Side-chain replacements in a nanobody against a bacterial peptidyl-prolyl cis-trans isomerase

A tryptophan, grouped with a tyrosine and two phenylalanines in an aromatic pocket, marked the binding site on the target, a bacterial peptidyl-prolyl cis-trans isomerase. Nothing here was measured; every structure and outcome was predicted.

Target sequence: MSAKADGERFLAENAKQEGVQVTPSGLQYTVIQEGNGPKPSASDVVEVHYHGTFINNKTFDSSYNRGQPASFPLNDVIPGWTEGLQLMSVGSIYKFFIPPHLAYGERGVPGAIPPDSVLIFEVELLAIK

Starting nanobody: QVQLQESGGGLVQAGGSLRLSCAASGSISGIFLEGWYRQAPGKQRELVAAIAFFGSISYANSVKGRFTISRDNAANTVYLQMNSLKPEDTAVYYCNVILDVVLRRLRDYWGQGTQVTVSS

Computed backbone of the complex, before any changes:
């Protein structure tokens, strides 16, 4: 059973679900909550809460469980985040379904993220720094 | 900047045990994955065991059932308990941490290594 095939199947089915948007890059997302603040650009540092899972709902990371928000330069993160967070206004919560080519691809992260993993992130955009 | 301090290596007879420690300090918020790699002379560095921040654990097949990785969150220290040691476990063992899983280029840090030698 191939993680690549499972992920491709997941994304194909997810794209049909109510509320799911698909961008030209293949990034998929839904809006959980829309904020009314500014949108970041790629050169900004963003402050977020996030919750990351695989397609089987197993958690691989979460800032909520770490007990503090995280900040990242938006041009240093995986491409799915760089694109996705620019869609968000401050105060928004989006759910992203990120194909492997917008994340860690065939390489993965040894010991943690298998090759060809689809990554699912629920992201709350708290601030632009 | 993350500093990693390894300890616990040494010489041990086959069948014996050692416990490796890796204490992390510095800018350690965001540690996503911690683990142990080993490298024997003339071989590639290989993953031995890893523990994710959320507790998922992985082992190389060659050490399953003999090695146990664990974490003391209060001390920011990761341990590798190595039991039933074999001569093929002889290698330099390196502690490794990976920060910030969302980064395009993973920010990883390595200890200087600690020698484990298992004599027959």
């Amino acid at each position: 059973m191939s993680a690549k095939a499972d992920g491709e199947r997941f994304l194909a089915e997810n794209a049909k679900q109510e509320g799911v948007q698909v961008t030209p890059s293949g990034l998929q997302y839904t809006v959980i909550q829309e904020g009314n603040g500014p949108k970041p650009s790629a050169s900004d540092v963003v402050e977020v809460h996030y919750h990351g899972t695989f397609i089987n709902n197993k958690t691989f990371d979460s800032s909520y469980n770490r007990g503090q928000p995280a900040s990242f330069p938006l041009n240093d993160v995986i491409p799915g985040w760089t694109e996705g967070l620019q869609l968000m206004s401050v105060g928004s919560i989006y759910k992203f379904f990120i194909p492997p080519h917008l994340a860690y691809g065939e390489r993965g992260v040894p010991g943690a993220i298998p090759p060809d993993s689809v990554l699912i992130f629920e992201v709350e955009l708290l601030a632009i720094k | 900047q993350v500093q990693l301090q390894e300890s616990g290596g040494g010489l041990v007879q086959a069948g014996g045990s050692l416990r490796l420690s890796c204490a992390a300090s510095g800018s350690i918020s965001g540690i996503f994955l911690e683990g142990w790699y080993r490298q024997a002379p003339g071989k590639q560095r290989e993953l031995v065991a890893a523990i994710a921040f959320f507790g998922s654990i992985s082992y190389a097949n060659s050490v399953k059932g003999r090695f146990t990785i664990s974490r003391d969150n209060a001390a920011n220290t990761v341990y590798l308990q190595m039991n039933s040691l074999k001569p093929e476990d002889t290698a330099v063992y390196y502690c490794n941490v990976i920060l910030d899983v969302v980064l395009r280029r993973l920010r990883d840090y390595w200890g200087q290594g600690t020698q484990v030698t298992v004599s027959s």

Numbering ran sequentially along each chain. The binder's CDR3 placed Val102 against target Trp81, while CDR1 and CDR2 lay around target Phe60. Each step altered the template, meaning the best design so far, and all replacements were in the binder.

Step 1 made p.Ala52Leu in CDR2, where alanine had no steady contact. The score was about level, and the template stayed. Leucine reached target Phe60 and Ala112, but binder Val101 left Phe60, so gain and loss may have cancelled.

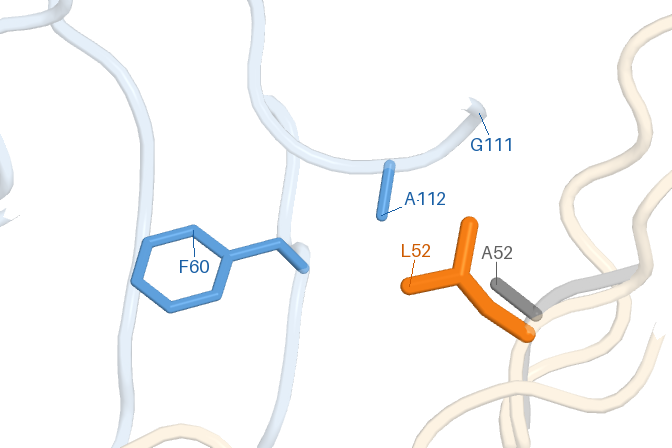
p.Ala52Leu with the old side chain gray, the new orange, and target Phe60, Gly111 and Ala112 blue. Here and below, any dashes link polar atoms that lie close in one sampled model; the text counts only contacts that most of the models share.

Step 2 introduced p.Phe54Val in CDR2, whose ring had rested on target Thr59 through Ser62 and Asn65. This was predicted to boost binding and entered the template. Valine kept Thr59, Phe60 and Asp61, while binder Phe53 gained target Asn65 and binder Val102 gained target Tyr50. Less bulk perhaps let the loops settle closer.

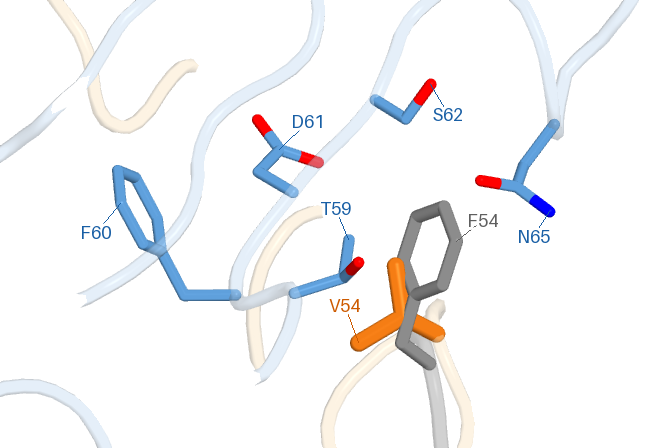
p.Phe54Val beside target Thr59, Phe60 and Asp61.

Step 3 combined p.Ala50Tyr, p.Phe53Glu and p.Val54Tyr in CDR2. On the target, the alanine had grazed Gly111, the phenylalanine had met Asn65 and Arg66, and the valine Thr59 through Asp61. Far inferior by the score, the variant was dropped. It had no reliable placement, possibly because the tyrosines crowded the interface.

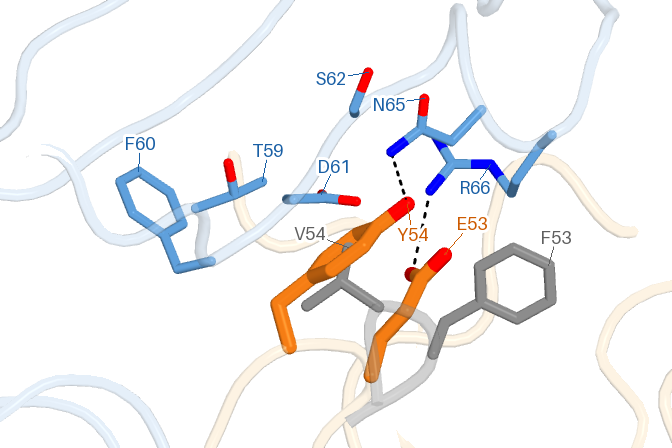
p.Val54Tyr and p.Phe53Glu near target Phe60, Asn65 and Arg66.

In step 4, p.Ala50Asp in CDR2 accompanied p.Ile98Met and p.Arg105Tyr in CDR3. The old residues had only brushed target Gly111, Val109 and Asp76, respectively. The set was predicted to diminish binding and was discarded. Methionine skimmed target Val109, Pro110 and Ala112, tyrosine found no lasting partner, and binder Phe32 lost target Ile113, which may have contributed.

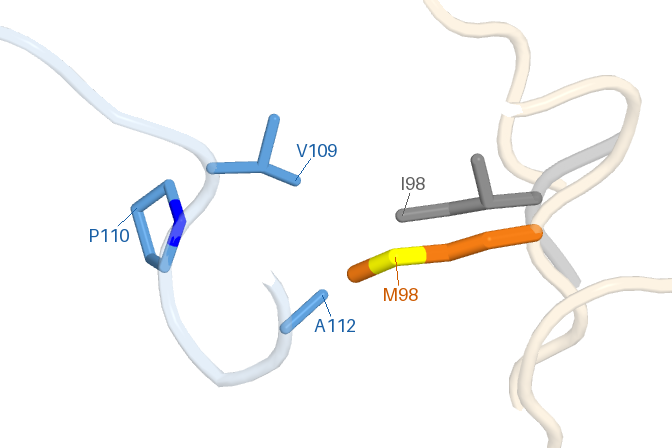
p.Ile98Met beside target Val109, Pro110 and Ala112.

Step 5 tested p.Phe53Arg, removing the ring that lay against target Asn65 and Arg66. Predicted binding hardly moved, so the template stood. Arginine made no stable contact, and binder Ile31 lost its backbone hydrogen bond to target Arg66, suggesting that this edge contributed little.

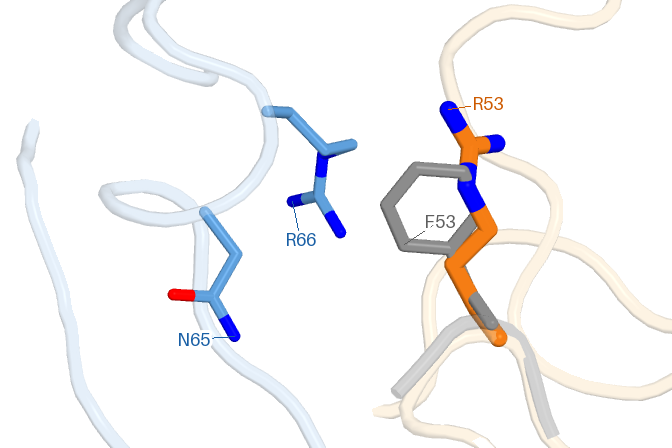
p.Phe53Arg near target Asn65 and Arg66.

Step 6 joined p.Ser29Asn in CDR1 with p.Val101Lys and p.Arg104Leu in CDR3. Serine had grazed target Gln68, valine had touched target Phe60 and Asp61, and arginine had hydrogen-bonded to target Asp76, Val77 and Thr82. The trio was predicted to diminish binding sharply and was rejected. No dependable complex emerged; burying lysine's charge near the pocket was one possible cause.

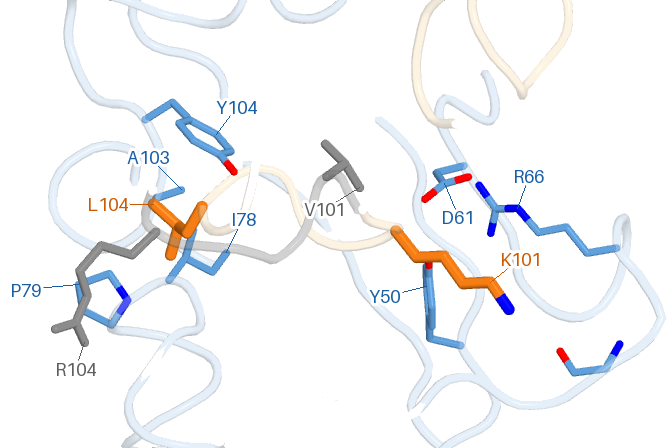
p.Arg104Leu and p.Val101Lys laid onto the earlier pose, near target Asp61, Ile78 and Tyr104.

Step 7 made p.Arg104Phe alone, at the arginine that engaged target Asp76, Val77 and Thr82. The result roughly tied with the template and was not kept. Phenylalanine lay against target Ile78 and Pro79 and preserved the backbone hydrogen bond to Asp76, which perhaps mattered more than the side chain.

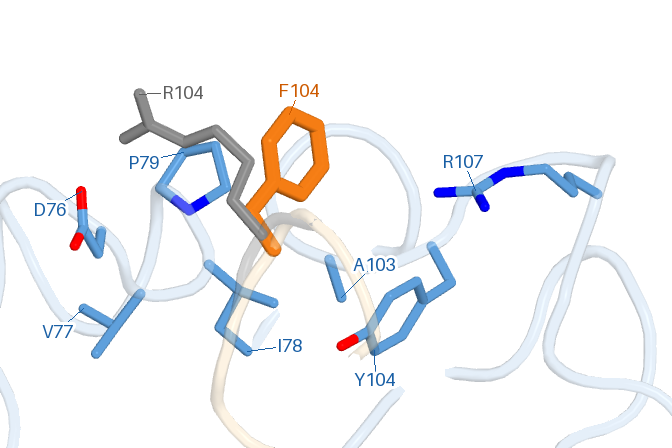
p.Arg104Phe with target Asp76, Val77, Ile78 and Pro79.

Step 8 brought p.Ile98Val, p.Val101Pro and p.Val102Pro into CDR3. Isoleucine had brushed target Val109, Val101 had met target Phe60 and Asp61, and Val102 had filled the aromatic pocket. By the score this was inferior, and the template remained. Position 98 lost contact, Pro101 lost target Phe60 and Pro102 lost target Phe121. Backbone hydrogen bonds survived, so poorer packing or proline's rigidity was the likelier cost.

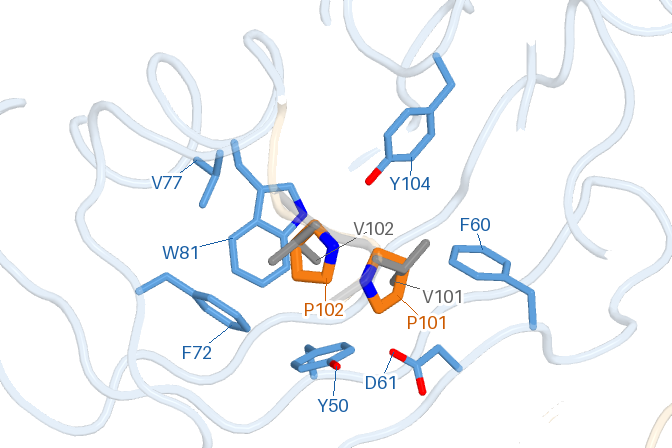
p.Val102Pro and p.Val101Pro among target Tyr50, Phe60, Phe72 and Trp81.

Step 9 paired p.Phe32Gly in CDR1 with p.Leu106Arg in CDR3. The ring had covered target Phe60, Asp61, Ala112 and Ile113, and the leucine target Tyr104 and Val109. The pair proved far inferior by the score and was set aside. The binder could not be placed confidently, plausibly because two hydrophobic anchors vanished together.

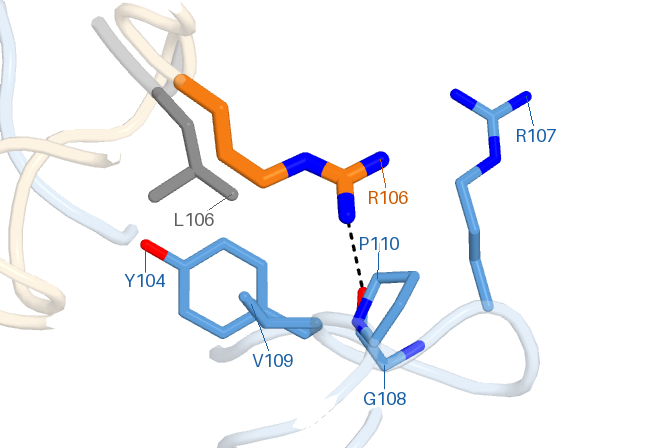
p.Leu106Arg near target Tyr104 and Val109.

Step 10 applied p.Ser58Gly in CDR2 and p.Asp100Phe in CDR3, where serine had skimmed target Gly111 and aspartate had leaned on target Phe72. Predicted binding diminished greatly, and neither was retained. The binding geometry became uncertain; the ring may have crowded the pocket's rim, or glycine loosened CDR2.

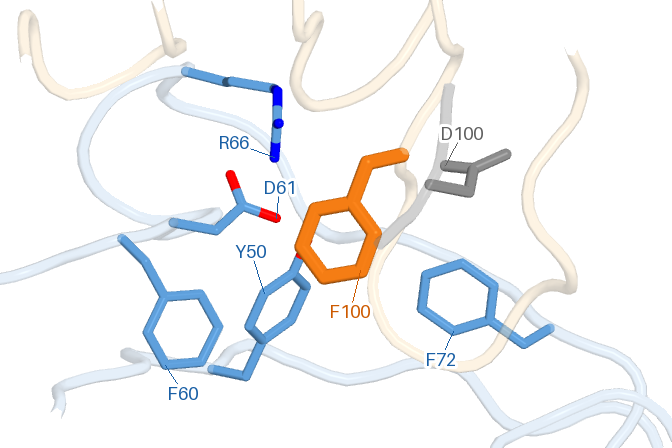
p.Asp100Phe laid onto the earlier pose, near target Tyr50, Arg66 and Phe72.

Step 11 coupled p.Ala52Leu with p.Leu103Arg in CDR3. Alanine had lacked a steady partner, while Leu103 had touched target Asp76 and bonded through its backbone to target Tyr104. Superior by the score, this design became the template. Leu52 met target Phe60 and Ala112; Arg103 kept the backbone bond, reached target Phe72 and formed a salt bridge with Asp76. Since Leu52 alone had been neutral, the charge pair seemed the likelier reason, though it was never tested separately.

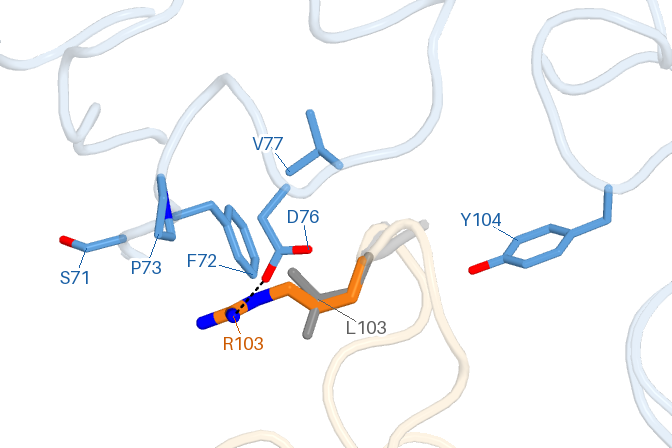
p.Leu103Arg with target Phe72, Asp76 and Tyr104.

Step 12 comprised p.Phe32Leu and p.Leu52Lys, at residues that both rested on target Phe60 and Ala112. Together they were predicted to diminish binding severely and were abandoned. No trustworthy pose resulted; this hydrophobic patch probably suited neither the lost ring nor the added charge, though their shares remained unknown.

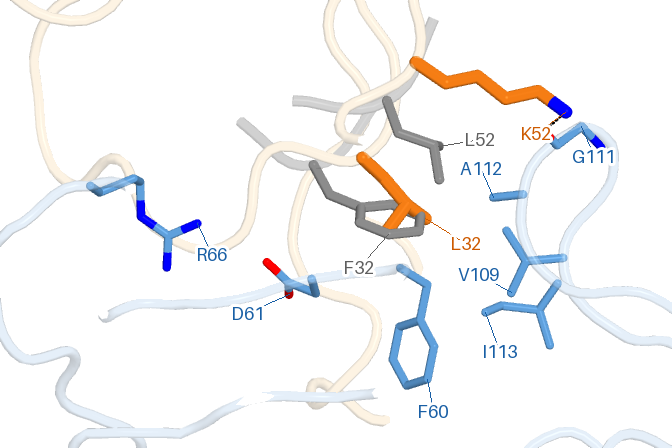
p.Phe32Leu and p.Leu52Lys near target Phe60, Ala112 and Ile113.

Step 13 altered CDR1 with p.Ser29Thr, p.Ile31Val and p.Leu33Phe. On the target, serine had grazed Gln68, isoleucine's backbone had bonded to Arg66, and leucine had covered Gly111 and Ala112. The variant was inferior by the score and went no further. Val31 and Phe33 kept those contacts, but Thr29 lost touch and binder Ser58 lost a hydrogen bond to target Gly111, perhaps displaced by the larger ring.

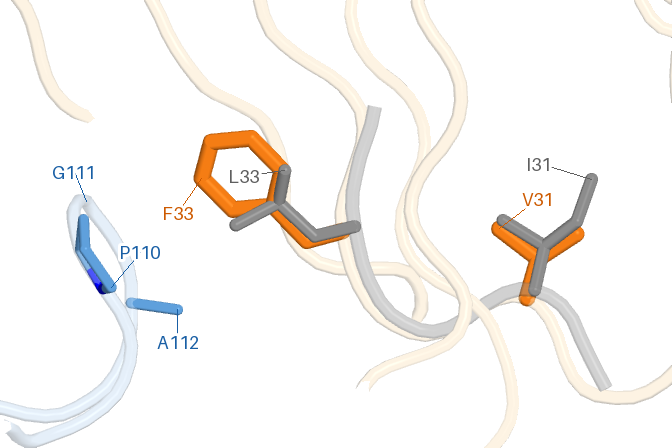
p.Leu33Phe and p.Ile31Val with target Pro110, Gly111 and Ala112.

Step 14 grouped p.Ile57Thr in CDR2 with p.Val101Gly and p.Arg107Pro in CDR3. Only the valine had steady contacts, with target Asp61 and Tyr104. The combination was predicted to boost binding, and all three joined the template. Gly101 kept just the backbone hydrogen bond to Tyr104, while Thr57 and Pro107 stayed off the target. The contacts did not explain the gain.

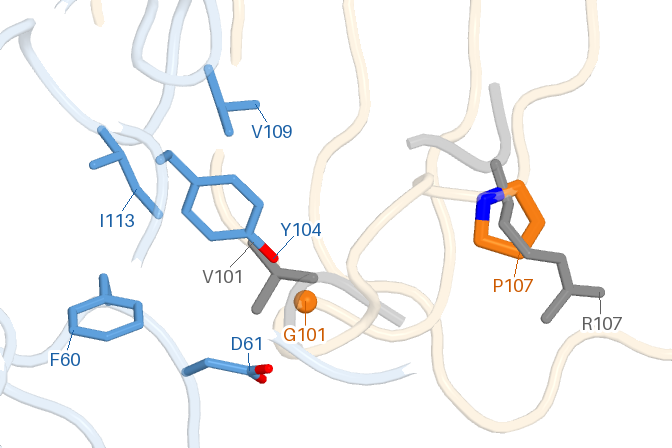
p.Val101Gly and p.Arg107Pro with target Asp61, Tyr104 and Val109.

Step 15 made p.Leu106Val, where leucine had spanned target Tyr104 and Val109. This replacement was predicted to diminish binding, so leucine stayed. Valine touched only Tyr104, apparently too short for Val109, and a new backbone hydrogen bond from binder Gly101 to target Asp61 did not compensate.

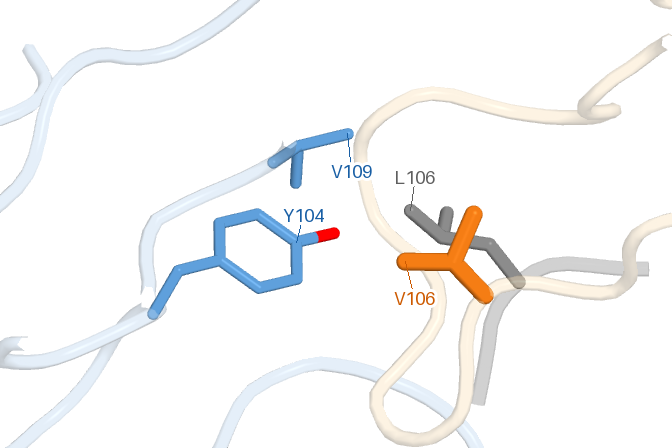
p.Leu106Val beside target Tyr104 and Val109.

The best design came from step 14 and was far superior to the start by the score, with a confidently predicted interface. It carried p.Ala52Leu, p.Phe54Val, p.Ile57Thr, p.Val101Gly, p.Leu103Arg and p.Arg107Pro.

Final sequence: QVQLQESGGGLVQAGGSLRLSCAASGSISGIFLEGWYRQAPGKQRELVAAILFVGSTSYANSVKGRFTISRDNAANTVYLQMNSLKPEDTAVYYCNVILDGVRRRLPDYWGQGTQVTVSS

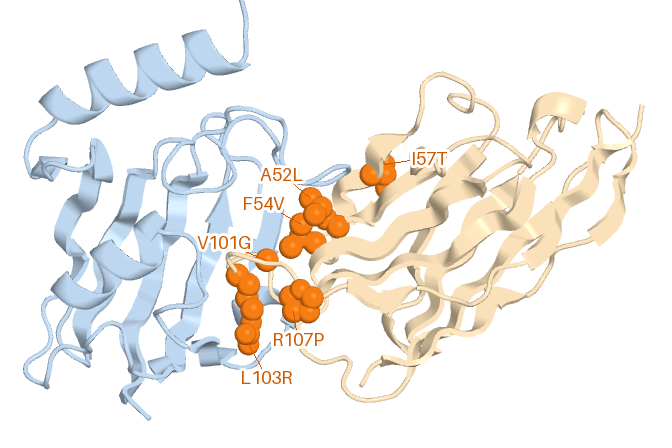
The final complex, target pale blue and binder pale orange, with side chains differing from the start as orange spheres.

Overall, the predictions favored a binder with Val102 in the target's pocket of Tyr50, Phe72, Trp81 and Phe121, held by backbone hydrogen bonds from binder positions 101 to 104. They favored hydrophobic Phe32 and Leu52 over target Phe60 and Ala112, compact valine at 54, and leucine's reach at 106. Arginine at 103, facing target Asp76, and glycine at 101 were supported only in combinations. Binder positions 53 and 104 each tolerated a very different side chain. The predictions disfavored shortening Leu106, along with combinations that shrank Phe32, put charge at 50, 52, 101 or 106, placed rings at 33, 50, 54 or 100, or set prolines at 101 and 102.